# Designing a nanobody against the hemophore HasA

The target is the hemophore HasA from Serratia marcescens.

Target sequence: MAFSVNYDSSFGGYSIHDYLGQWASTFGDVNHTNGNVTDANSGGFYGGSLSGSQYAISSTANQVTAFVAGGNLTYTLFNEPAHTLYGQLDSLSFGDGLSGGDTSPYSIQVPDVSFGGLNLSSLQAQGHDGVVHQVVYGLMSGDTGALETALNGILDDYGLSVNSTFDQVAAATAVGVQHADSPELLAA

Starting nanobody, numbered sequentially rather than by an antibody scheme: QLQLVESGGGLVQAGGSLRLSCTASGSTYDMGWFRQGPGKEREFVAVIFAIGGKTYYVDSVKGRFTISRDNAKNTLYLQMNSLKSEDTAVYYCAANVSYESERAYWGKGTRVTVSS

Predicted structure:
Amino acid sequence: MAFSVNYDSSFGGYSIHDYLGQWASTFGDVNHTNGNVTDANSGGFYGGSLSGSQYAISSTANQVTAFVAGGNLTYTLFNEPAHTLYGQLDSLSFGDGLSGGDTSPYSIQVPDVSFGGLNLSSLQAQGHDGVVHQVVYGLMSGDTGALETALNGILDDYGLSVNSTFDQVAAATAVGVQHADSPELLAA
Amino acid sequence: QLQLVESGGGLVQAGGSLRLSCTASGSTYDMGWFRQGPGKEREFVAVIFAIGGKTYYVDSVKGRFTISRDNAKNTLYLQMNSLKSEDTAVYYCAANVSYESERAYWGKGTRVTVSS
Repeated sequence: MAFSVNYDSSFGGYSIHDYLGQWASTFGDVNHTNGNVTDANSGGFYGGSLSGSQYAISSTANQVTAFVAGGNLTYTLFNEPAHTLYGQLDSLSFGDGLSGGDTSPYSIQVPDVSFGGLNLSSLQAQGHDGVVHQVVYGLMSGDTGALETALNGILDDYGLSVNSTFDQVAAATAVGVQHADSPELLAA
Repeated sequence: QLQLVESGGGLVQAGGSLRLSCTASGSTYDMGWFRQGPGKEREFVAVIFAIGGKTYYVDSVKGRFTISRDNAKNTLYLQMNSLKSEDTAVYYCAANVSYESERAYWGKGTRVTVSS
């Protein structure tokens, strides 16, 4: 899927970097926990015990600030390489109030920002060096660095970066602008 | 090298209870229980995380099994109540020594047999 961003209009003038920094400061740092929304919003998977289409967690500091990672994700726990999150990471959603995770997918009750079409993947053998592990574990540790690096890699194709505002990113990515002078339209 | 030694396995009637122990030879971080039933792959049972002491269980044992630890004794416990025949397995203790390590340590297991 193509890269996309959705955001509450109040964040339109924020850079991605500034938003993620504020989110991380509020989220704080959590250890790895395997819970669901009914366990005081401790982390957990939807679709399995140690794997699923989503991994979600709420802040242990305030139990409100949360993220939801979407894709096809697996956690090794004690199978080596131990404590590795790997697989396909397609989306990340940020905001307040985590719901679902039992009979329905996780969702954020008061959404701030979501990124779709990330198309990031890691193999199990990559362990903690895998981009999926670094992105998700970073967020759980209050460190947005790996995510920002990944976003810069994507945004560079648009002439943008995490220092661009959400409005700038949405304008560049939301419009089907690349069809106007397509070589296919000129094909013999 | 961290060593993990399980004990407390045995033969028990369905509906009965059993308490497993796992003693570590040194300091541990997260600890957990896995099991392997006849003809099955090893499966996750329960974990207790070092920070916060959060616990997580596979659905089939929720409400029946309780994981706990005593850090002063370097010992992990699994209290198994309302045992069922499908709980018959070799139970393995696992641990790591830090989140930074990709290495985990496993015990040799203790056998639990639940009879009707």

Every structure and outcome here is a computed prediction, untested by experiment.

## The framework face and CDR2

Round 1. What happens when the binder takes Y to N at position 56 and A to L at position 94?

Result: The variant is predicted to bind worse, so the starting design remains the current lead. N56 gains a hydrogen bond to the backbone of target S49. L94 meets target F78 as alanine does, but binder F34 and N96 lose their packing against that ring. Leucine may crowd it, though the pair cannot be separated.

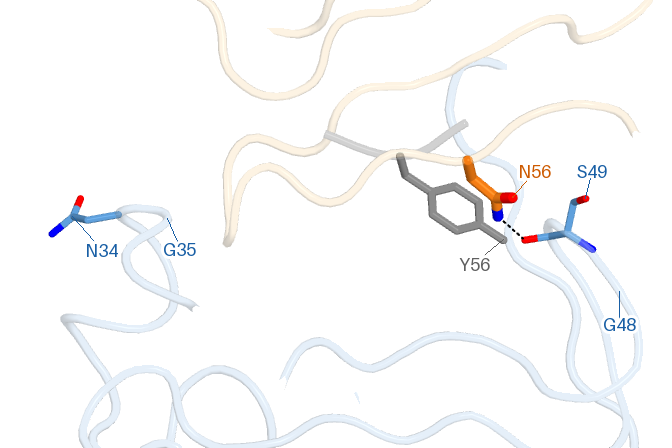
Y to N at position 56, with the old side chain gray, the new one orange, and target residues, including G48 and S49, blue. Dashes in these pictures mark polar contacts in a single prediction; the text goes by what most predictions agree on, which may be fewer bonds.

Round 2. Does F to Q at position 49 make a difference?

Result: It is predicted to be tolerated, without gain, and is not kept. Phenylalanine has no stable partner, and glutamine only grazes target S42. The binder shifts, bringing its Y29 onto target G35 and V37 while its D30 leaves target H83.

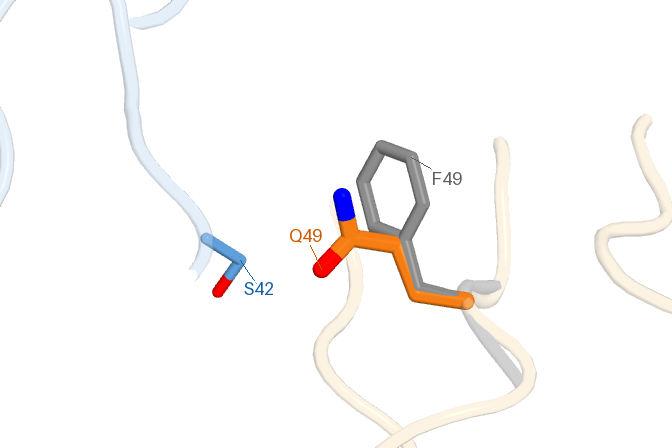
F to Q at position 49 near target S42, with the old binder superimposed on the new pose.

## CDR3 and CDR2 along the target's loops

Round 3. How about Y to I at position 99, together with E to D at position 100?

Result: This design ranks better and becomes the current lead. Tyrosine rests against target H83, whereas isoleucine only brushes target T33, H128 and Y137. Either acid at position 100 lightly touches target H128 and Y137. These contacts do not explain the gain.

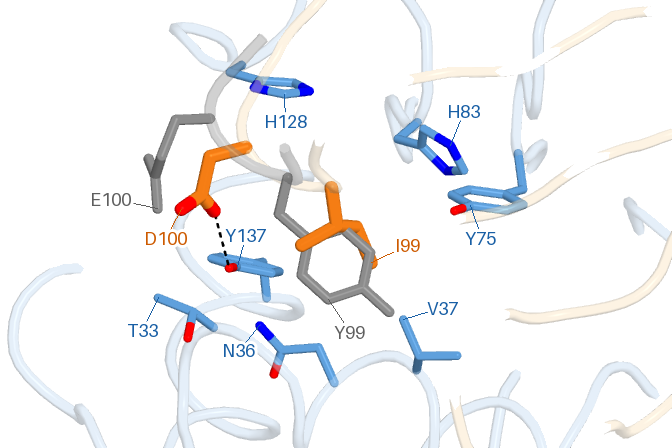
Y to I at position 99 and E to D at position 100, with target T33, H83, H128 and Y137.

Round 4. What follows from F to T at position 49, K to Y at position 54, I to N at position 99 and E to N at position 102?

Result: The design is expected to be a far weaker binder and is dropped. It cannot be placed reliably on the target. In the current lead, E102 lies against target P81 and H128 and hydrogen-bonds to the backbones of A82 and H128. The shorter, neutral asparagine may not sustain this, but any of the four substitutions could contribute.

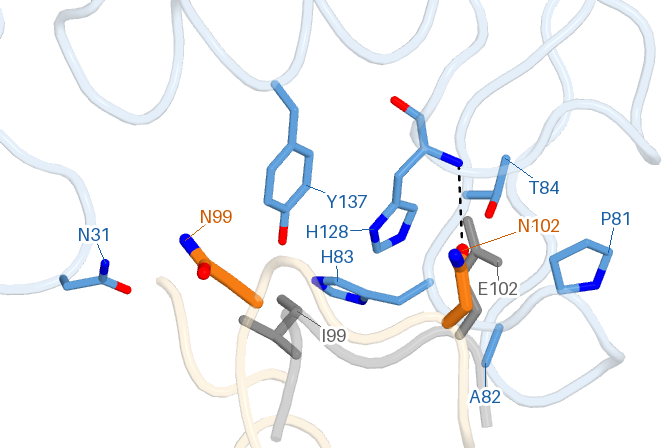
E to N at position 102 and I to N at position 99, with target P81, A82, H128 and Y137.

Round 5. Does one carbon matter, as in I to V at position 51?

Result: The ranking hardly moves, and isoleucine stays. Isoleucine skims target N34, while valine settles against N34, G35 and N36. Extra contact with this loop brings no predicted benefit.

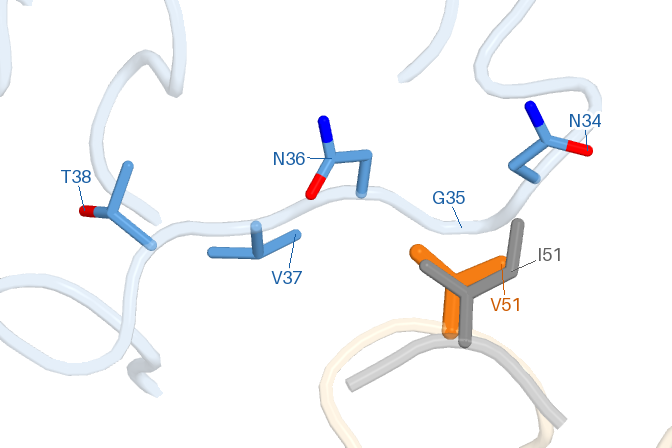
I to V at position 51, beside target N34, G35 and N36.

## Around target F78 and H83

Round 6. What if we combine F to L at position 49, A to S at position 50, I to P at position 99 and A to T at position 104?

Result: Predicted binding is about the same, so the current lead stands. S50 reaches target V37, P99 meets target Y137, and T104 adds a hydrogen bond to the backbone of target F78. The pose shifts, however, and binder F44 and W106 lose hydrophobic contacts, perhaps offsetting those additions.

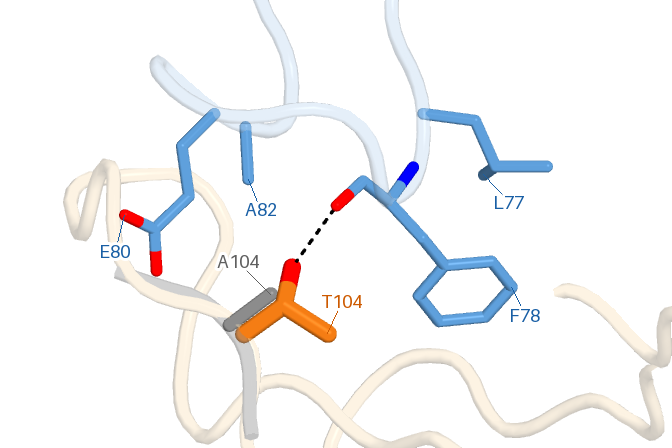
A to T at position 104, with target L77, F78, E80 and A82.

Round 7. And F to M at position 49, G to D at position 53, N to E at position 96 and A to T at position 104?

Result: The combination is predicted to be advantageous, and all four substitutions are carried forward. In a shifted pose, M49 finds target L77, while D53 has no lasting partner and T104 keeps alanine's contacts. E96 retains asparagine's packing with target F78 and H83 and its hydrogen bond to H83, and adds contact with A82 and a hydrogen bond to the F78 backbone. Glutamate's longer reach is a plausible cause, though this round does not isolate it.

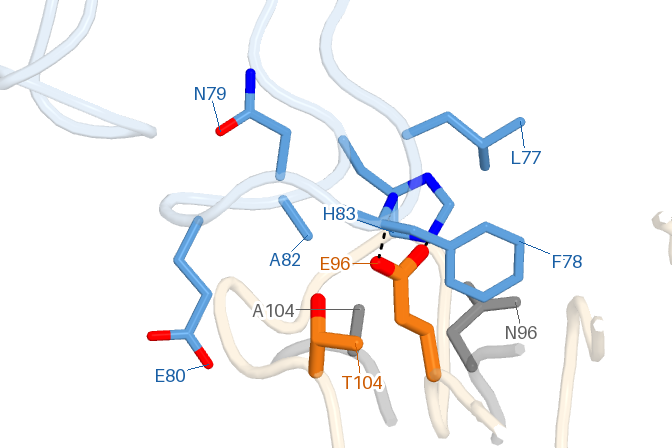
N to E at position 96 and A to T at position 104, with target F78, E80, A82 and H83.

Round 8. How do M to I at position 31 and S to Q at position 101 fare?

Result: Together they are expected to hurt, and neither is kept. Before and after, position 31 only grazes target F78, and position 101 target A82, H83 and H128. Binder D100 loses a hydrogen bond to target Y137, so the cost may be indirect.

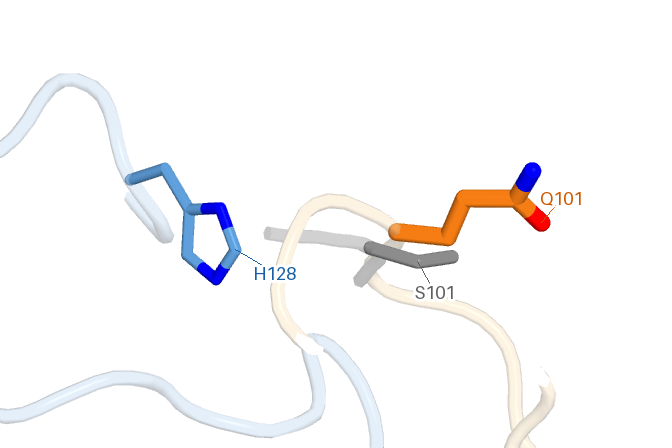
S to Q at position 101, near target H128.

Round 9. What comes of I to Y at position 51 with I to T at position 99?

Result: The variant ranks about level with the current lead, which stays. Y51 replaces glancing contacts with packing along target T33 to N36 and hydrogen bonds to N34 and N36. T99 keeps isoleucine's contacts with target H83 and Y137 and hydrogen-bonds to the latter. Such bonds may only repay the cost of taking polar groups out of water.

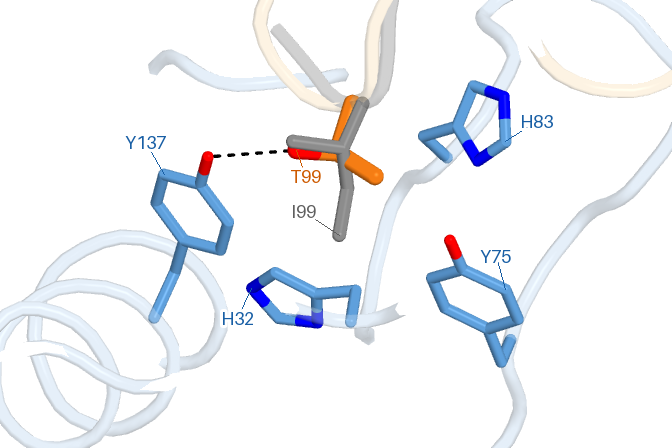
I to T at position 99, among target H32, Y75, H83 and Y137.

Round 10. Where do M to L at position 49, A to G at position 50, D to G at position 53 and E to N at position 96 take us?

Result: This design is predicted to bind worse and is set aside. L49 meets target L77 more loosely than methionine does, and positions 50 and 53 still lack steady contacts. N96 holds target H83 but loses glutamate's contacts with F78 and A82, again suggesting that reach matters.

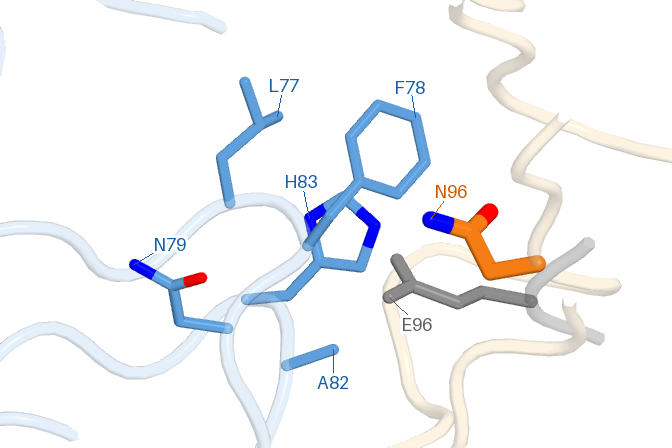
E to N at position 96, with target F78, A82 and H83.

## CDR2 at the rim

Round 11. What does A to G at position 50 do alone?

Result: It ranks slightly better and joins the current lead, so it is unlikely to explain the previous loss. Neither residue steadily touches the target. Binder D30 gains a hydrogen bond to target H83, while M49 leaves target L77. Glycine may allow a small backbone adjustment.

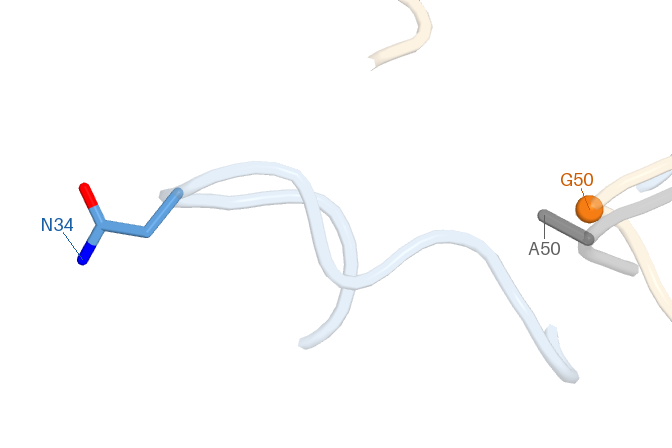
A to G at position 50, with target N34.

Round 12. What about G to S at position 50, I to V at position 51, K to R at position 54 and I to P at position 99?

Result: A weaker binder is expected, and the current lead is unchanged. R54 gains a hydrogen bond to the backbone of target G43, but V51 gives up target V37 and S42, and P99 only brushes target H83 and Y137. Binder D30 also loses its hold on target F78 and H83. These losses probably outweigh the new bond.

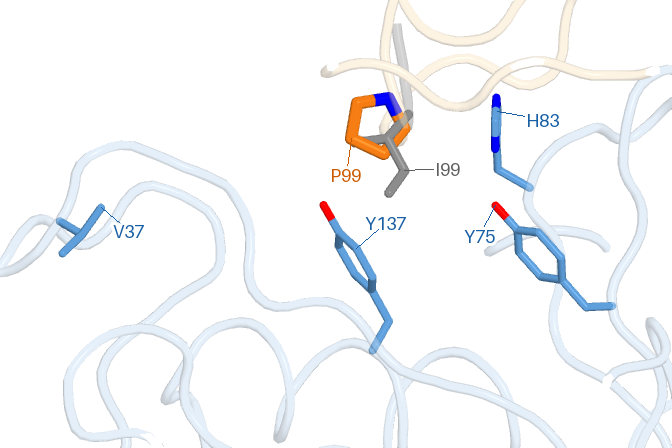
I to P at position 99, with target V37, Y75, H83 and Y137.

## CDR3 against target F78 to H83 and H128

Round 13. What if two starting residues return, through E to N at position 96 and T to A at position 104?

Result: The reversal is predicted to be damaging and is not adopted. In a shifted pose, N96 still touches target F78 and H83, but trades glutamate's hydrogen bonds to them for one to the L77 backbone. A104 keeps threonine's contacts, which points toward position 96 without proving it responsible.

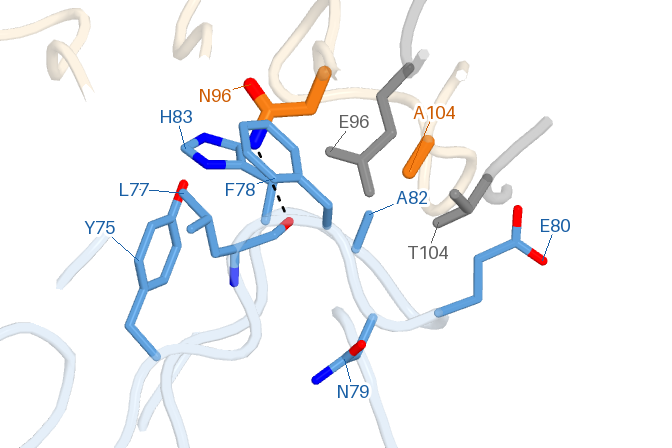
E to N at position 96 and T to A at position 104, with target L77, F78, E80 and H83.

Round 14. How does the binder respond to M to Q at position 31, G to V at position 32, S to W at position 101 and E to Q at position 102?

Result: It ranks far worse and is discarded. No dependable pose emerges. Binder G32 and S101 lie close to target F78 and H83 respectively, so larger residues may clash there. E102 also loses its charge beside target H128, but the causes cannot be separated.

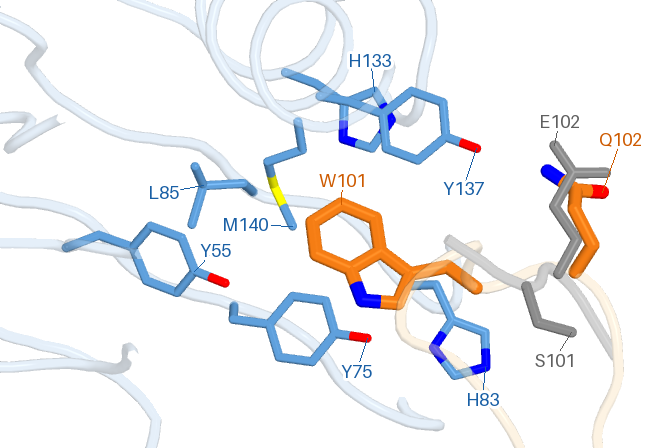
S to W at position 101 and E to Q at position 102, with target Y75, H83 and Y137 and the old binder superimposed on the new pose.

Round 15. What is the effect of D to S at position 100?

Result: It is predicted to be tolerated but no better, so aspartate stays. Serine loses the hydrogen bond to target Y137. That bond may matter little, or new contacts, such as binder M49 with target L77, may compensate.

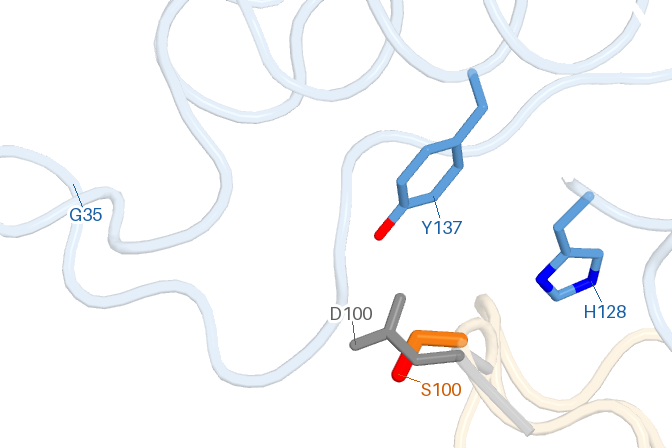
D to S at position 100, with target G35, H128 and Y137.

Round 16. And R to N at position 103?

Result: This substitution is expected to hurt, and arginine is retained. R103 forms a salt bridge with target E80, whereas the short, neutral asparagine only grazes E80 and A82. The lost charge pair is the likely reason.

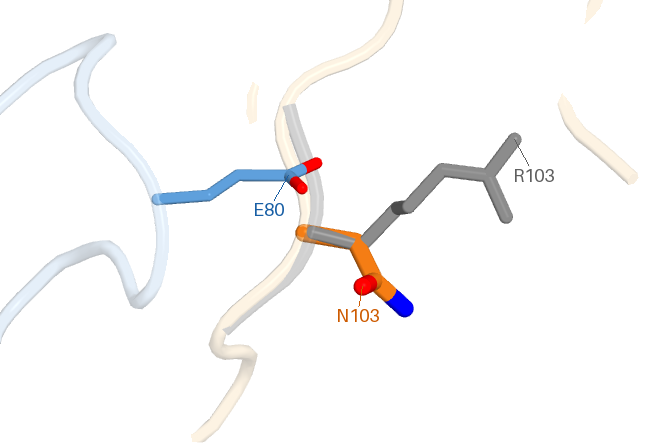
R to N at position 103, opposite target E80.

## The whole interface

The best design comes from round 11 and is predicted to bind far better than the start, with moderate confidence in its modelled interface. It carries M49, G50, D53, E96, I99, D100 and T104.

Final sequence: QLQLVESGGGLVQAGGSLRLSCTASGSTYDMGWFRQGPGKEREFVAVIMGIGDKTYYVDSVKGRFTISRDNAKNTLYLQMNSLKSEDTAVYYCAAEVSIDSERTYWGKGTRVTVSS

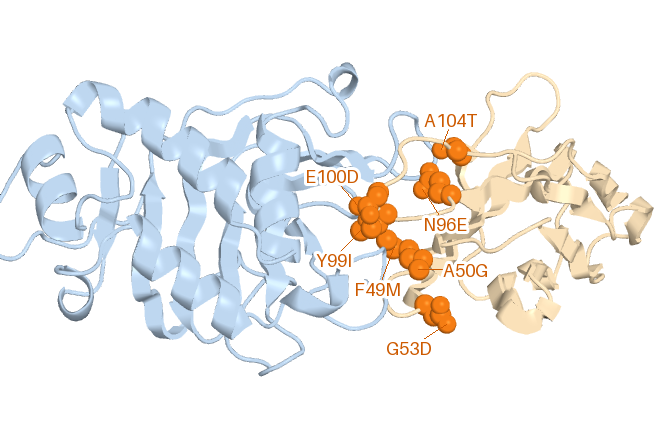
The final complex, with the target pale blue, the binder pale orange and side chains that differ from the start as orange spheres.

The predictions favor a binder that grips the target from L77 to H83. Binder D30, F34, V47, A94 and T104 surround target F78, and glutamate at position 96 appears long enough to hydrogen-bond to both the F78 backbone and H83. Arginine at position 103, paired with target E80, has the support of a single substitution. Glutamate at position 102 links target P81, A82 and H128, and both designs that replace it rank far worse, though each carries other substitutions.

At the rim, glycine is slightly preferred to alanine at position 50, while positions 49, 51, 99 and 100 accept some variety, and extra hydrogen bonds bring no reliable gain. The predictions argue against removing the charge at position 103 and, less certainly, against shortening position 96, neutralizing position 102, or adding bulk at positions 32, 94 and 101.